# Antibody changes against a Thermomonas acyl carrier protein

The target is an acyl carrier protein from Thermomonas: MQTTDIFEALSALVVERYGTPATPLEPGTRQSDLAIDSILMLDLLMDIEDRFGFRFRSMELPRDPALSDLVALIESSLAAARPGH

The starting antibody Fv, with heavy (HC) and light (LC) chains each numbered sequentially: VH: EVQLQQSGPELVKPGASVKMSCKASGYDFTSSSINWVKQSHGKSLEWIGRIYPRNGKTFYNQKFKGKATLTVDKSSRTAHMELRSLTSADSALYFCVRGYTLGDIGSAYWGQGTTVTVSS VL: DILLTQSPAILSVSPGERVSFSCRASQSVVFLLHWYQQRTNGSPRLVIKYASTLESGIPSRFSGSGSGTDFTLSINSVESEDIADYYCQQKNTRSRTFGGGTKLEIK

Predicted structure:
């Protein structure tokens, strides 16, 4: 799977949960741009775990993360279980 | 070893309710979600909903809202599903399904299923 | 809901032959497409995850391919233990959906 595929799937999850935004989602779109507070972010992270099928080992996200930060975390989490890919 | 042990078959009357159980062992019960799936005669599979044992949060397939209620008991590591207002359309095999655990990316483990038969 | 259409309904092959199962989605599921095997009187068992990743403990004769809307499960040399129903499942929406299944028979 490609980084752009992960972004596409994450974007679908975000739209499903929060509705279609006025501007298209971009890798640089931040938590604050989506008006997602810390409680809503925890719920989103749970949905990501279930949809992508992993448990976050570390939630090393910067403050006010962008979608690209979430993609990187998803990508690294999925890669950790794939020796030799 | 991961196991999901489901309660035994139920023969129930139309209009009644049934509550079935799914006892988990061999992994950290709070580290994943429990999903429920209906398998109807003719083999079709439908996702009913998901519950997170960590905090009891639920998500339902819209078709099963008002029909199914998902709960967990963390102390006994048991998930429950209650089906209400039973009709013959509810006669099916019902599975609990655990998703991934730490180290098992994208995995799914299925219980043996509980048969519900709604007699006419 | 995303509709998953599996074809054909029944595959009948001889031992050792290659077989392919088709799953088509009504809209893109990207790579969030999984394949399950269910033997008679058994529970579904995950075979392929993320369209192409083999589940641990599943024989290497199983493989998966595809992305977006068109997906294939293949068994390169069918064995008698492979007699089962096979289902695709998508997880690109909250309401997971399954295909109608394909039954594998061995002559």
């Amino acid at each position: 799977m490609q980084t752009t595929d992960i972004f596409e799937a994450l974007s679908a999850l975000v739209v499903e949960r929060y509705g279609t935004p006025a501007t298209p989602l971009e890798p640089g779109t931040r938590q604050s741009d989506l008006a997602i507070d810390s409680i809503l972010m925890l719920d989103l992270l749970m949905d990501i775990e279930d949809r992508f099928g992993f448990r976050f080992r570390s939630m090393e996200l910067p403050r006010d993360p962008a979608l690209s930060d979430l993609v990187a975390l998803i990508e690294s989490s999925l890669a950790a279980a794939r020796p030799g890919h | 070893e991961v196991q999901l042990q489901q309660s035994g078959p139920e023969l129930v009357k139309p209009g009644a309710s049934v509550k079935m159980s799914c006892k988990a062992s061999g992994y950290d019960f709070t580290s994943s979600s429990i999903n429920w799936v209906k398998q109807s005669h003719g083999k079709s599979l439908e996702w009913i909903g998901r519950i997170y044992p960590r905090n009891g949060k639920t998500f339902y397939n819209q078709k099963f809202k008002g029909k199914a209620t998902l709960t967990v008991d963390k102390s006994s590591r048991t998930a429950h599903m209650e089906l209400r207002s039973l009709t013959s359309a509810d006669s099916a095999l019902y599975f609990c399904v655990r998703g991934y655990t730490l180290g098992d990316i994208g995995s799914a483990y299925w219980g043996q299923g509980t048969t519900v038969t709604v007699s006419s | 809901d995303i509709l998953l259409t599996q074809s054909p309904a029944i595959l009948s092959v001889s031992p050792g032959e290659r077989v392919s199962f088709s799953c088509r989605a009504s809209q893109s599921v990207v790579f969030l497409l999984h394949w399950y095997q269910q033997r008679t009187n058994g529970s579904p068992r995950l075979v392929i995850k993320y369209a192409s990743t083999l589940e641990s403990g599943i024989p290497s004769r199983f493989s998966g391919s595809g992305s977006g809307t068109d997906f294939t499960l293949s068994i390169n040399s069918v064995e008698s233990e492979d007699i089962a129903d096979y289902y695709c499942q998508q997880k690109n929406t909250r309401s997971r959906t399954f295909g109608g299944g394909t039954k594998l028979e061995i002559k």

All structures and effects on binding are computed estimates, untested by experiment.

1. If HC I105Q were made, would you predict a stronger or weaker binder? Weaker. In CDR-H3, Ile105 rests against the target's Phe54 and Ala81, while glutamine finds no lasting partner. Neighboring HC Gly106 also loses its backbone hydrogen bond to the target's Gly53. A polar amide probably suits this nonpolar patch poorly, and the starting design stays as the baseline.

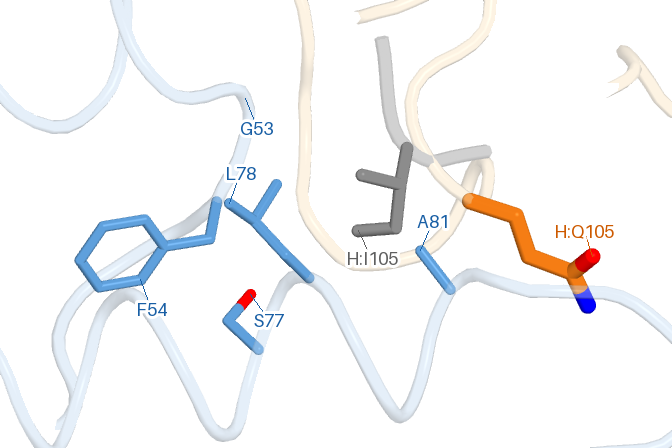
HC I105Q near the target's Phe54 and Ala81, with the old side chain gray, the new one orange and target residues blue. The close-ups each come from a single predicted structure, whose polar contacts are dashed; the text goes by what most predictions agree on, which may be fewer bonds.

2. Is HC Y100F something I'd regret ordering? Probably, since predicted binding gets worse. Tyr100 in CDR-H3 lies against the target's Glu49, Gly53, Phe54 and Arg55. Phenylalanine keeps all of these and adds Asp50, so the contacts don't explain the decline. The hydroxyl may simply suit such charged surroundings.

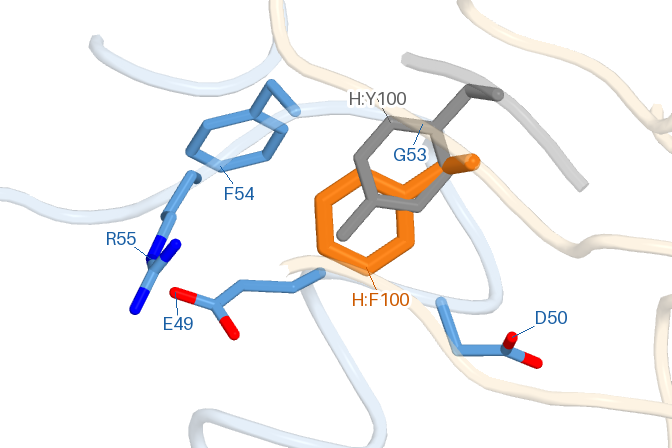
HC Y100F with the target's Glu49, Asp50, Gly53, Phe54 and Arg55.

3. Would HC L102K/LC T93D make the binder better? Probably not; it looks far worse, and the antibody can no longer be placed reliably. In the baseline, HC Leu102 leans on the target's Arg55 and Arg57, while LC Thr93 only grazes its Glu16 and Arg51. Lysine beside those arginines could be repelled, but either change might be responsible.

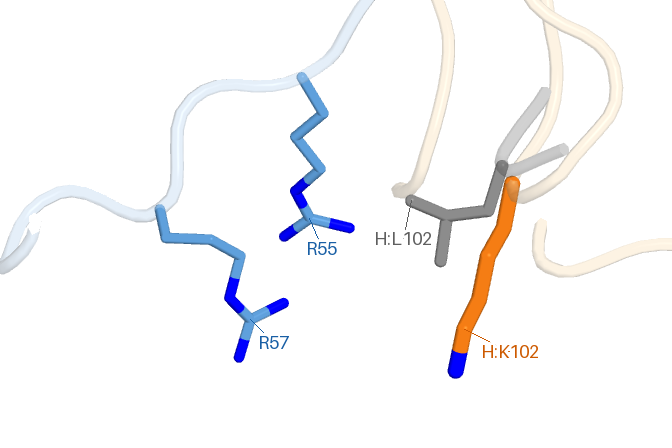
HC L102K with the target's Arg55 and Arg57.

4. With LC L32Q, would you expect stronger or weaker binding? Much weaker, with no dependable model of the complex. Leu32 in CDR-L1 sits against the target's Arg51. Glutamine is similar in size but polar and unbranched near its base, so the site may depend on leucine's particular nonpolar shape.

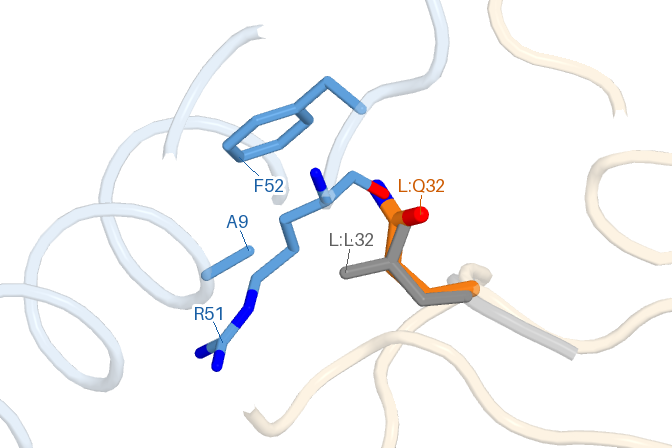
LC L32Q, laid onto the baseline's pose, with the target's Ala9, Arg51 and Phe52.

5. Would I regret ordering HC G106N? Probably; modeled binding gets worse. Gly106 in CDR-H3 forms a backbone-to-backbone hydrogen bond with the target's Gly53. Asparagine makes no consistent contact, and HC Ile105 slips off the target's Phe54. Having no side chain likely lets glycine bring the loop close.

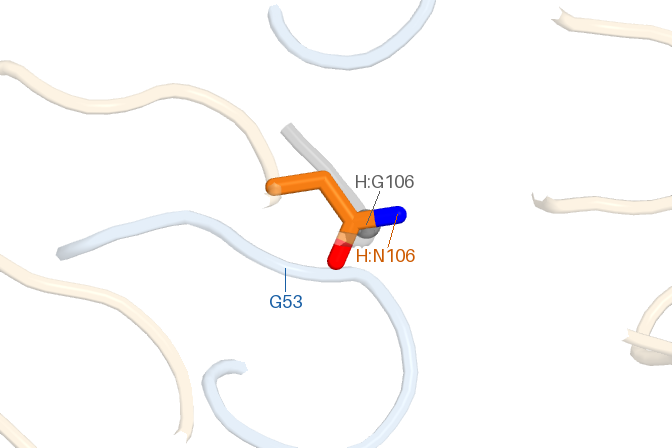
HC G106N with the target's Gly53.

6. Would HC S31D improve the binder? Probably, yes: predicted binding is stronger. Ser31 in CDR-H1 reaches the target's Arg55 through a backbone hydrogen bond, whereas aspartate forms a salt bridge with it. Pairing opposite charges is the likely gain, and this candidate becomes the baseline.

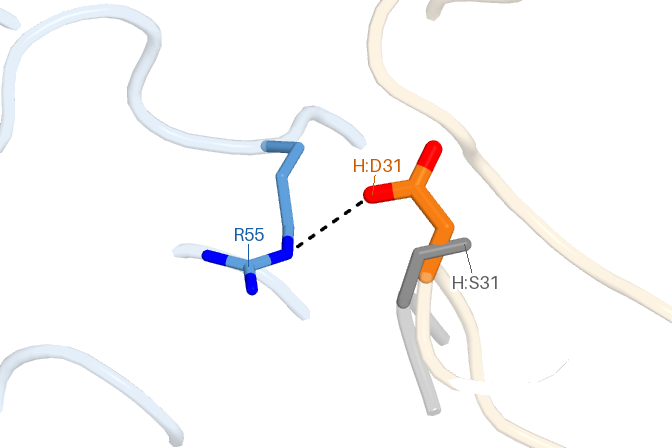
HC S31D with the target's Arg55.

7. If HC D31Y came next, would you predict a stronger or weaker binder? Much weaker. Tyrosine trades the salt bridge to the target's Arg55 for side-chain packing and a backbone hydrogen bond. HC Tyr100 also loses the target's Glu49, Asp50 and Phe54. The ring seems both to forfeit the charge pairing and to unsettle CDR-H3.

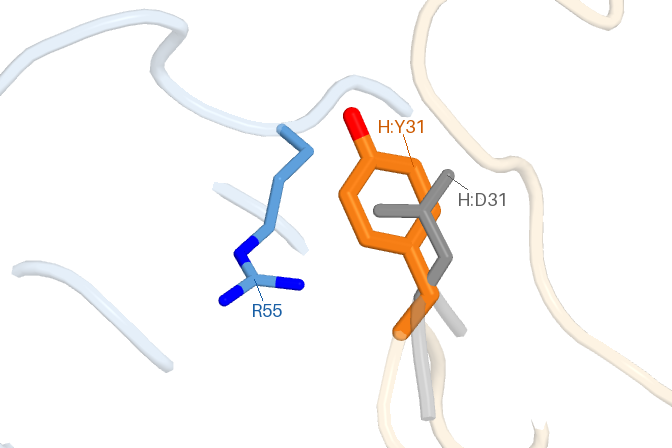
HC D31Y with the target's Arg55.

8. Is LC N92Y an order I'd regret? No, it improves predicted binding. Asn92 in CDR-L3 offers a backbone hydrogen bond to the target's Arg51. Tyrosine keeps that and covers the target's Ala9 and Ala12, although LC Val30 gives up Ala9. Small alanines plausibly leave a helix surface open enough for a ring. The change joins the baseline.

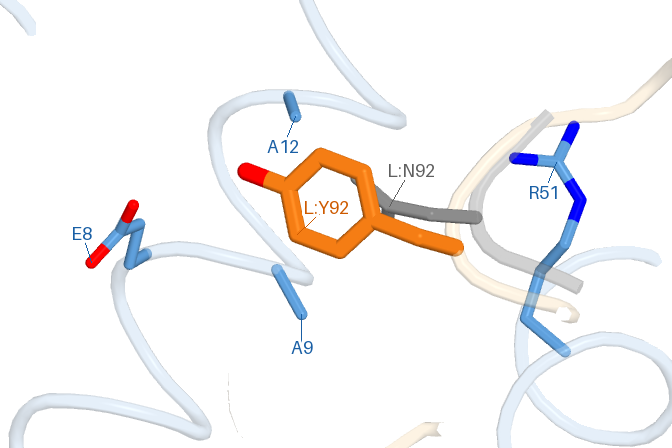
LC N92Y with the target's Glu8, Ala9, Ala12 and Arg51.

9. Would HC I105Y make the binder better? Probably not; it looks far worse. Tyrosine keeps the target's Ala81 and reaches Leu78, Arg82 and Pro83, but abandons Phe54. Meanwhile LC Phe31 and LC Tyr50 lose the target's Leu78, and LC Leu32 loses its Phe52. The larger side chain appears to gain contacts at its neighbors' expense.

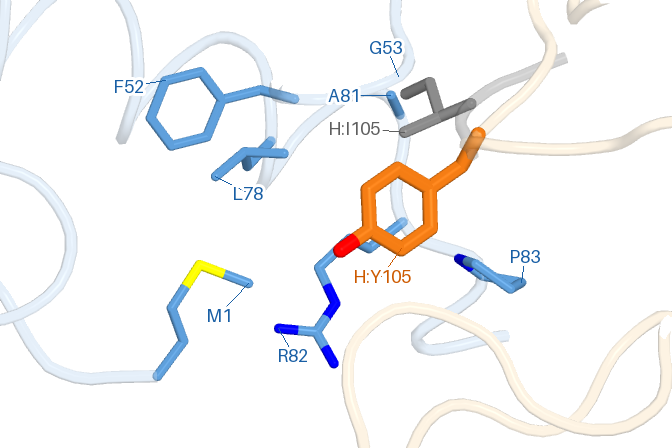
HC I105Y with the target's Leu78, Ala81, Arg82 and Pro83.

10. If HC R54Q/LC L32T were made, would you expect a stronger or weaker binder? Much weaker, and its position on the target becomes uncertain. HC Arg54 in CDR-H2 sits near the target's like-charged Arg55, so removing its charge might seem helpful. LC Leu32, however, now touches the target's Phe52. Candidate 4 casts suspicion on replacing that leucine, though the effects can't be separated.

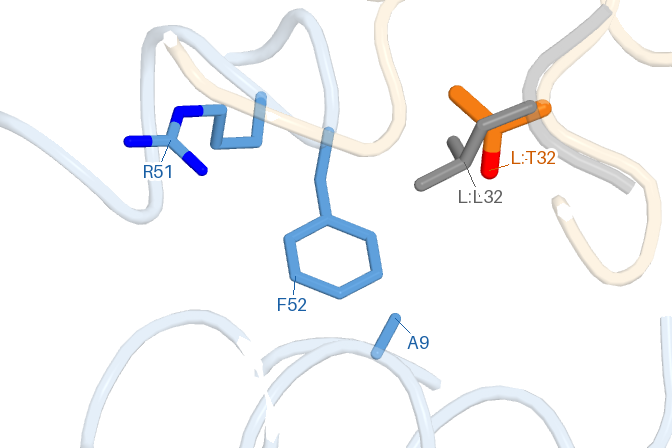
LC L32T, laid onto the baseline's pose, with the target's Ala9, Arg51 and Phe52.

11. Would I regret ordering HC Y52R/LC R94S? No, modeled binding improves, making this the baseline. In CDR-H2, Tyr52 touches the target's Met46 and hydrogen-bonds to its backbone. Arginine keeps the packing and forms salt bridges with the target's Asp43, Asp47 and Asp50. In CDR-L3, Arg94 pairs with the target's Glu16 but lies near its Arg17 and Arg51. Serine avoids that repulsion and hydrogen-bonds to Glu16 and Arg51. Either change, or both, could supply the gain.

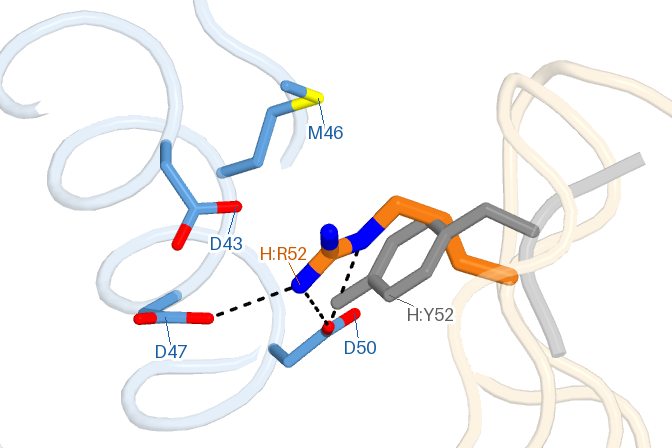
HC Y52R with the target's Asp43, Met46, Asp47 and Asp50.

12. Would HC R52I improve on that? Probably not; the prediction is far worse. Isoleucine loses the salt bridges to the target's aspartates and fails even to hold Met46, which both tyrosine and arginine reach. This suggests the position needs length and a tip able to make polar bonds.

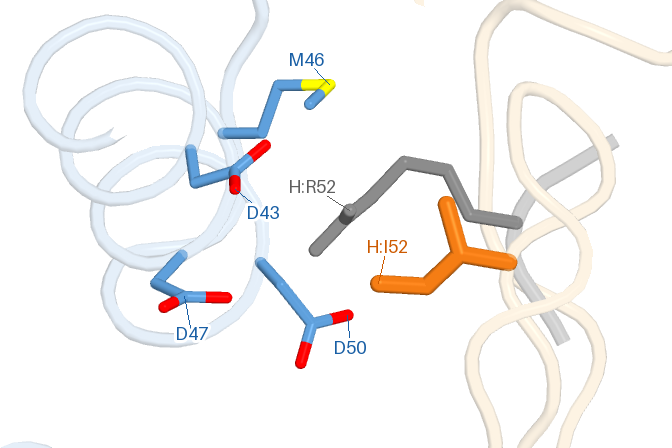
HC R52I with the target's Asp43, Met46, Asp47 and Asp50.

13. With LC L32Y, would you predict a stronger or weaker binder? Much weaker. Tyrosine touches the target's Phe52 just as leucine does, but LC Phe31 loses the target's Ile6 and Phe52, and LC Val30 loses its Glu8. The ring probably crowds CDR-L1, again suggesting that leucine's shape matters.

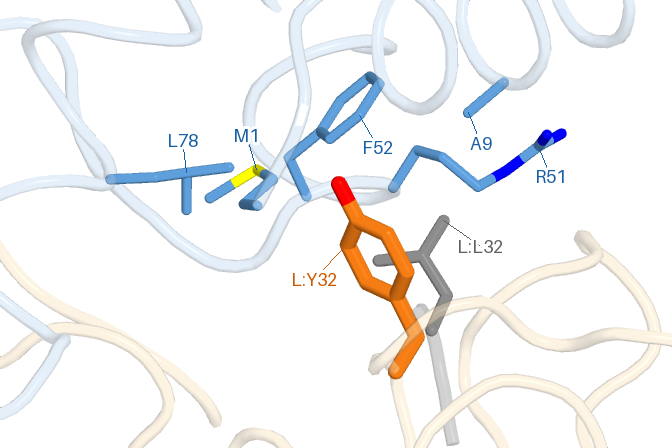
LC L32Y with the target's Met1, Ala9, Arg51, Phe52 and Leu78.

14. Is HC Y100F/LC F31W something I'd regret ordering? Probably; predicted binding declines. In this baseline HC Tyr100 hydrogen-bonds to the target's Asp50, which phenylalanine's side chain cannot do. LC Trp31 meets the same target residues as Phe31: Met1, Asp5, Ile6, Phe52 and Leu78. Since Y100F alone also hurts in candidate 2, tryptophan's own effect remains unclear.

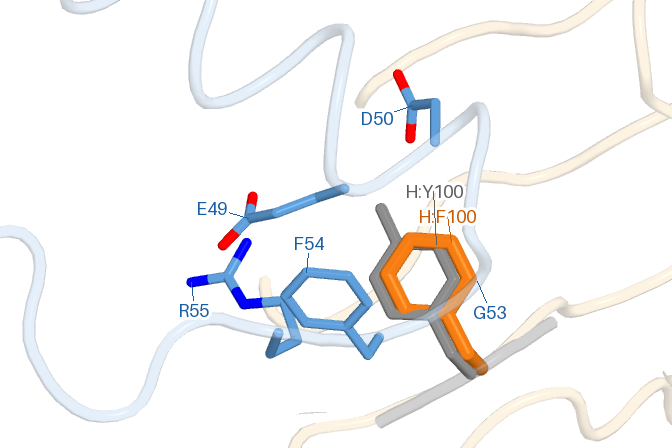
HC Y100F with the target's Glu49, Asp50, Gly53, Phe54 and Arg55.

15. Would LC Y50F make the binder better? Probably not; it looks about the same, so the baseline stays. Tyr50 in CDR-L2 lies against the target's Met1, Phe52 and Leu78 and hydrogen-bonds to the backbone of Phe52 and Gly53. Phenylalanine keeps only the packing, which implies that this hydroxyl adds little overall.

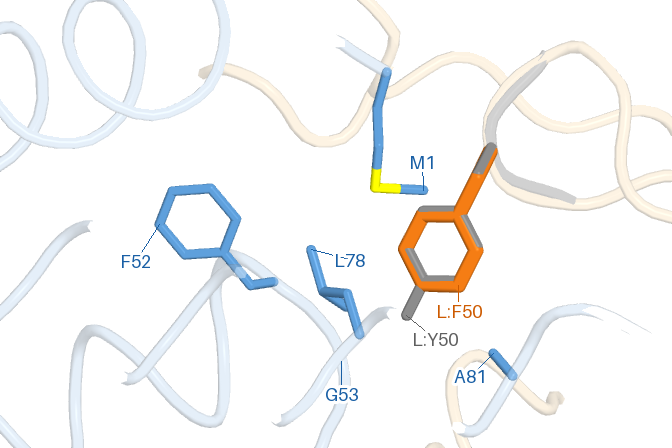
LC Y50F with the target's Met1, Phe52, Gly53 and Leu78.

16. If LC Y50I were made, would you expect a stronger or weaker binder? Much weaker. Isoleucine retains only the target's Met1, losing Phe52, Leu78 and the hydrogen bonds. LC Phe31 also leaves the target's Leu78. Given that phenylalanine is tolerated, the ring's reach and flat shape are probably what count.

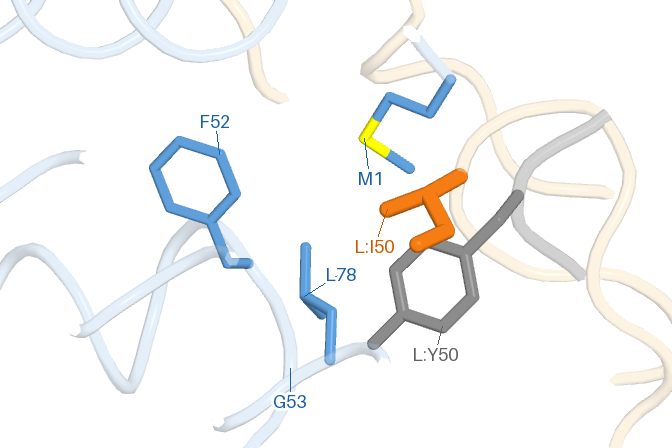
LC Y50I with the target's Met1, Phe52, Gly53 and Leu78.

17. Would I regret ordering HC L102M? Not really; predicted binding is essentially unchanged, and the baseline keeps leucine. Methionine lies against the target's Arg55 and Arg57 just as leucine does. Arginine has a hydrocarbon stem beneath its charged tip, which either nonpolar side chain can plausibly cover.

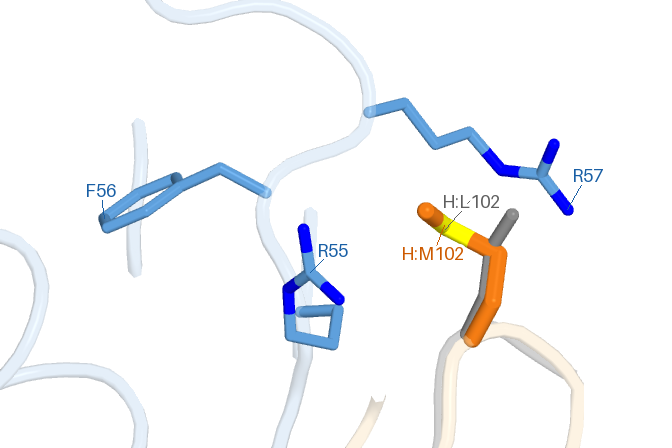
HC L102M with the target's Arg55, Phe56 and Arg57.

18. Would HC I105G make the binder better? Probably not; it looks far worse. Ile105 now touches the target's Phe54, Ala80 and Ala81, and glycine holds none of them. HC Leu102 picks up Phe54 and Ala81, but HC Tyr100 loses the target's Glu49 and Asp50. Isoleucine seems to brace the loop as well as cover the patch.

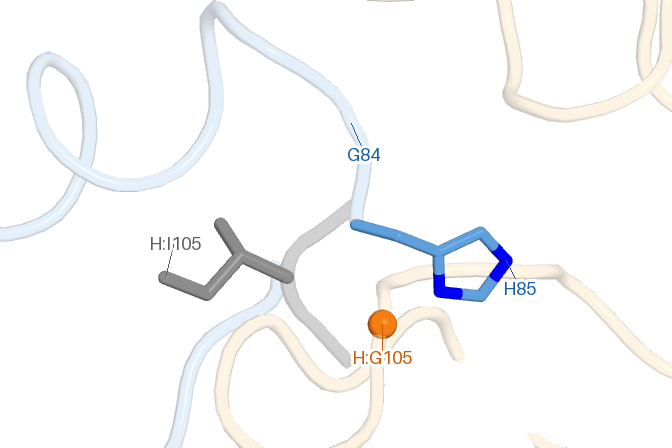
HC I105G, with the baseline laid onto the candidate's pose and the target's Gly84 and His85 drawn.

The best design is candidate 11, carrying HC S31D/Y52R and LC N92Y/R94S. Its interface is modeled with confidence, and its predicted binding is far better than the starting design's.

Its sequence is: VH: EVQLQQSGPELVKPGASVKMSCKASGYDFTDSSINWVKQSHGKSLEWIGRIRPRNGKTFYNQKFKGKATLTVDKSSRTAHMELRSLTSADSALYFCVRGYTLGDIGSAYWGQGTTVTVSS VL: DILLTQSPAILSVSPGERVSFSCRASQSVVFLLHWYQQRTNGSPRLVIKYASTLESGIPSRFSGSGSGTDFTLSINSVESEDIADYYCQQKYTSSRTFGGGTKLEIK

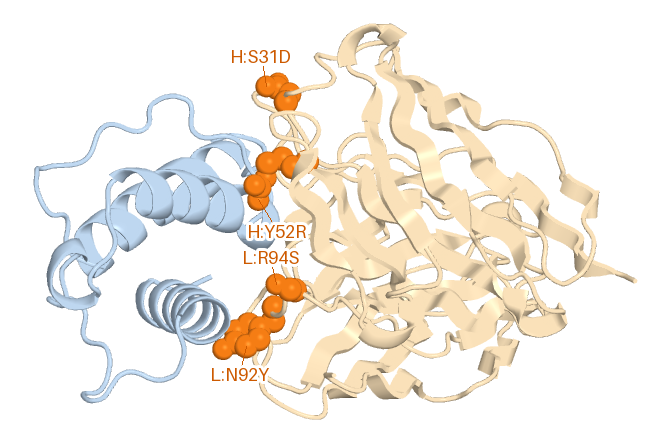
The final complex, with the target pale blue, the binder pale orange and side chains that differ from the start as orange spheres.

Against this target, the predictions favor matching charges to individual patches. Aspartate at HC 31 meets the target's Arg55, and arginine at HC 52 meets its Asp43, Asp47 and Asp50, alongside HC Arg50 and Lys57. A small polar serine at LC 94 fits between the target's Glu16 and Arg51, though it was never tested alone.

Elsewhere the predictions favor closely fitted shapes. They keep isoleucine at HC 105 against the target's Phe54 and Ala81, leucine at LC 32 against its Phe52, and glycine at HC 106 beside its Gly53. Leucine and methionine serve equally at HC 102. Aromatic rings suit LC 31 and LC 50, around the target's Met1, Phe52 and Leu78, while tyrosine at LC 92 covers its Ala9 and Ala12. The hydroxyl appears dispensable at LC 50 but worth keeping at HC 100.

The predictions discourage polar or bulky replacements at LC 32 and HC 105, removing the side chain at HC 105, adding one at HC 106, tyrosine at HC 31, and isoleucine at HC 52 or LC 50. They favor new contacts that leave the neighboring fit largely intact.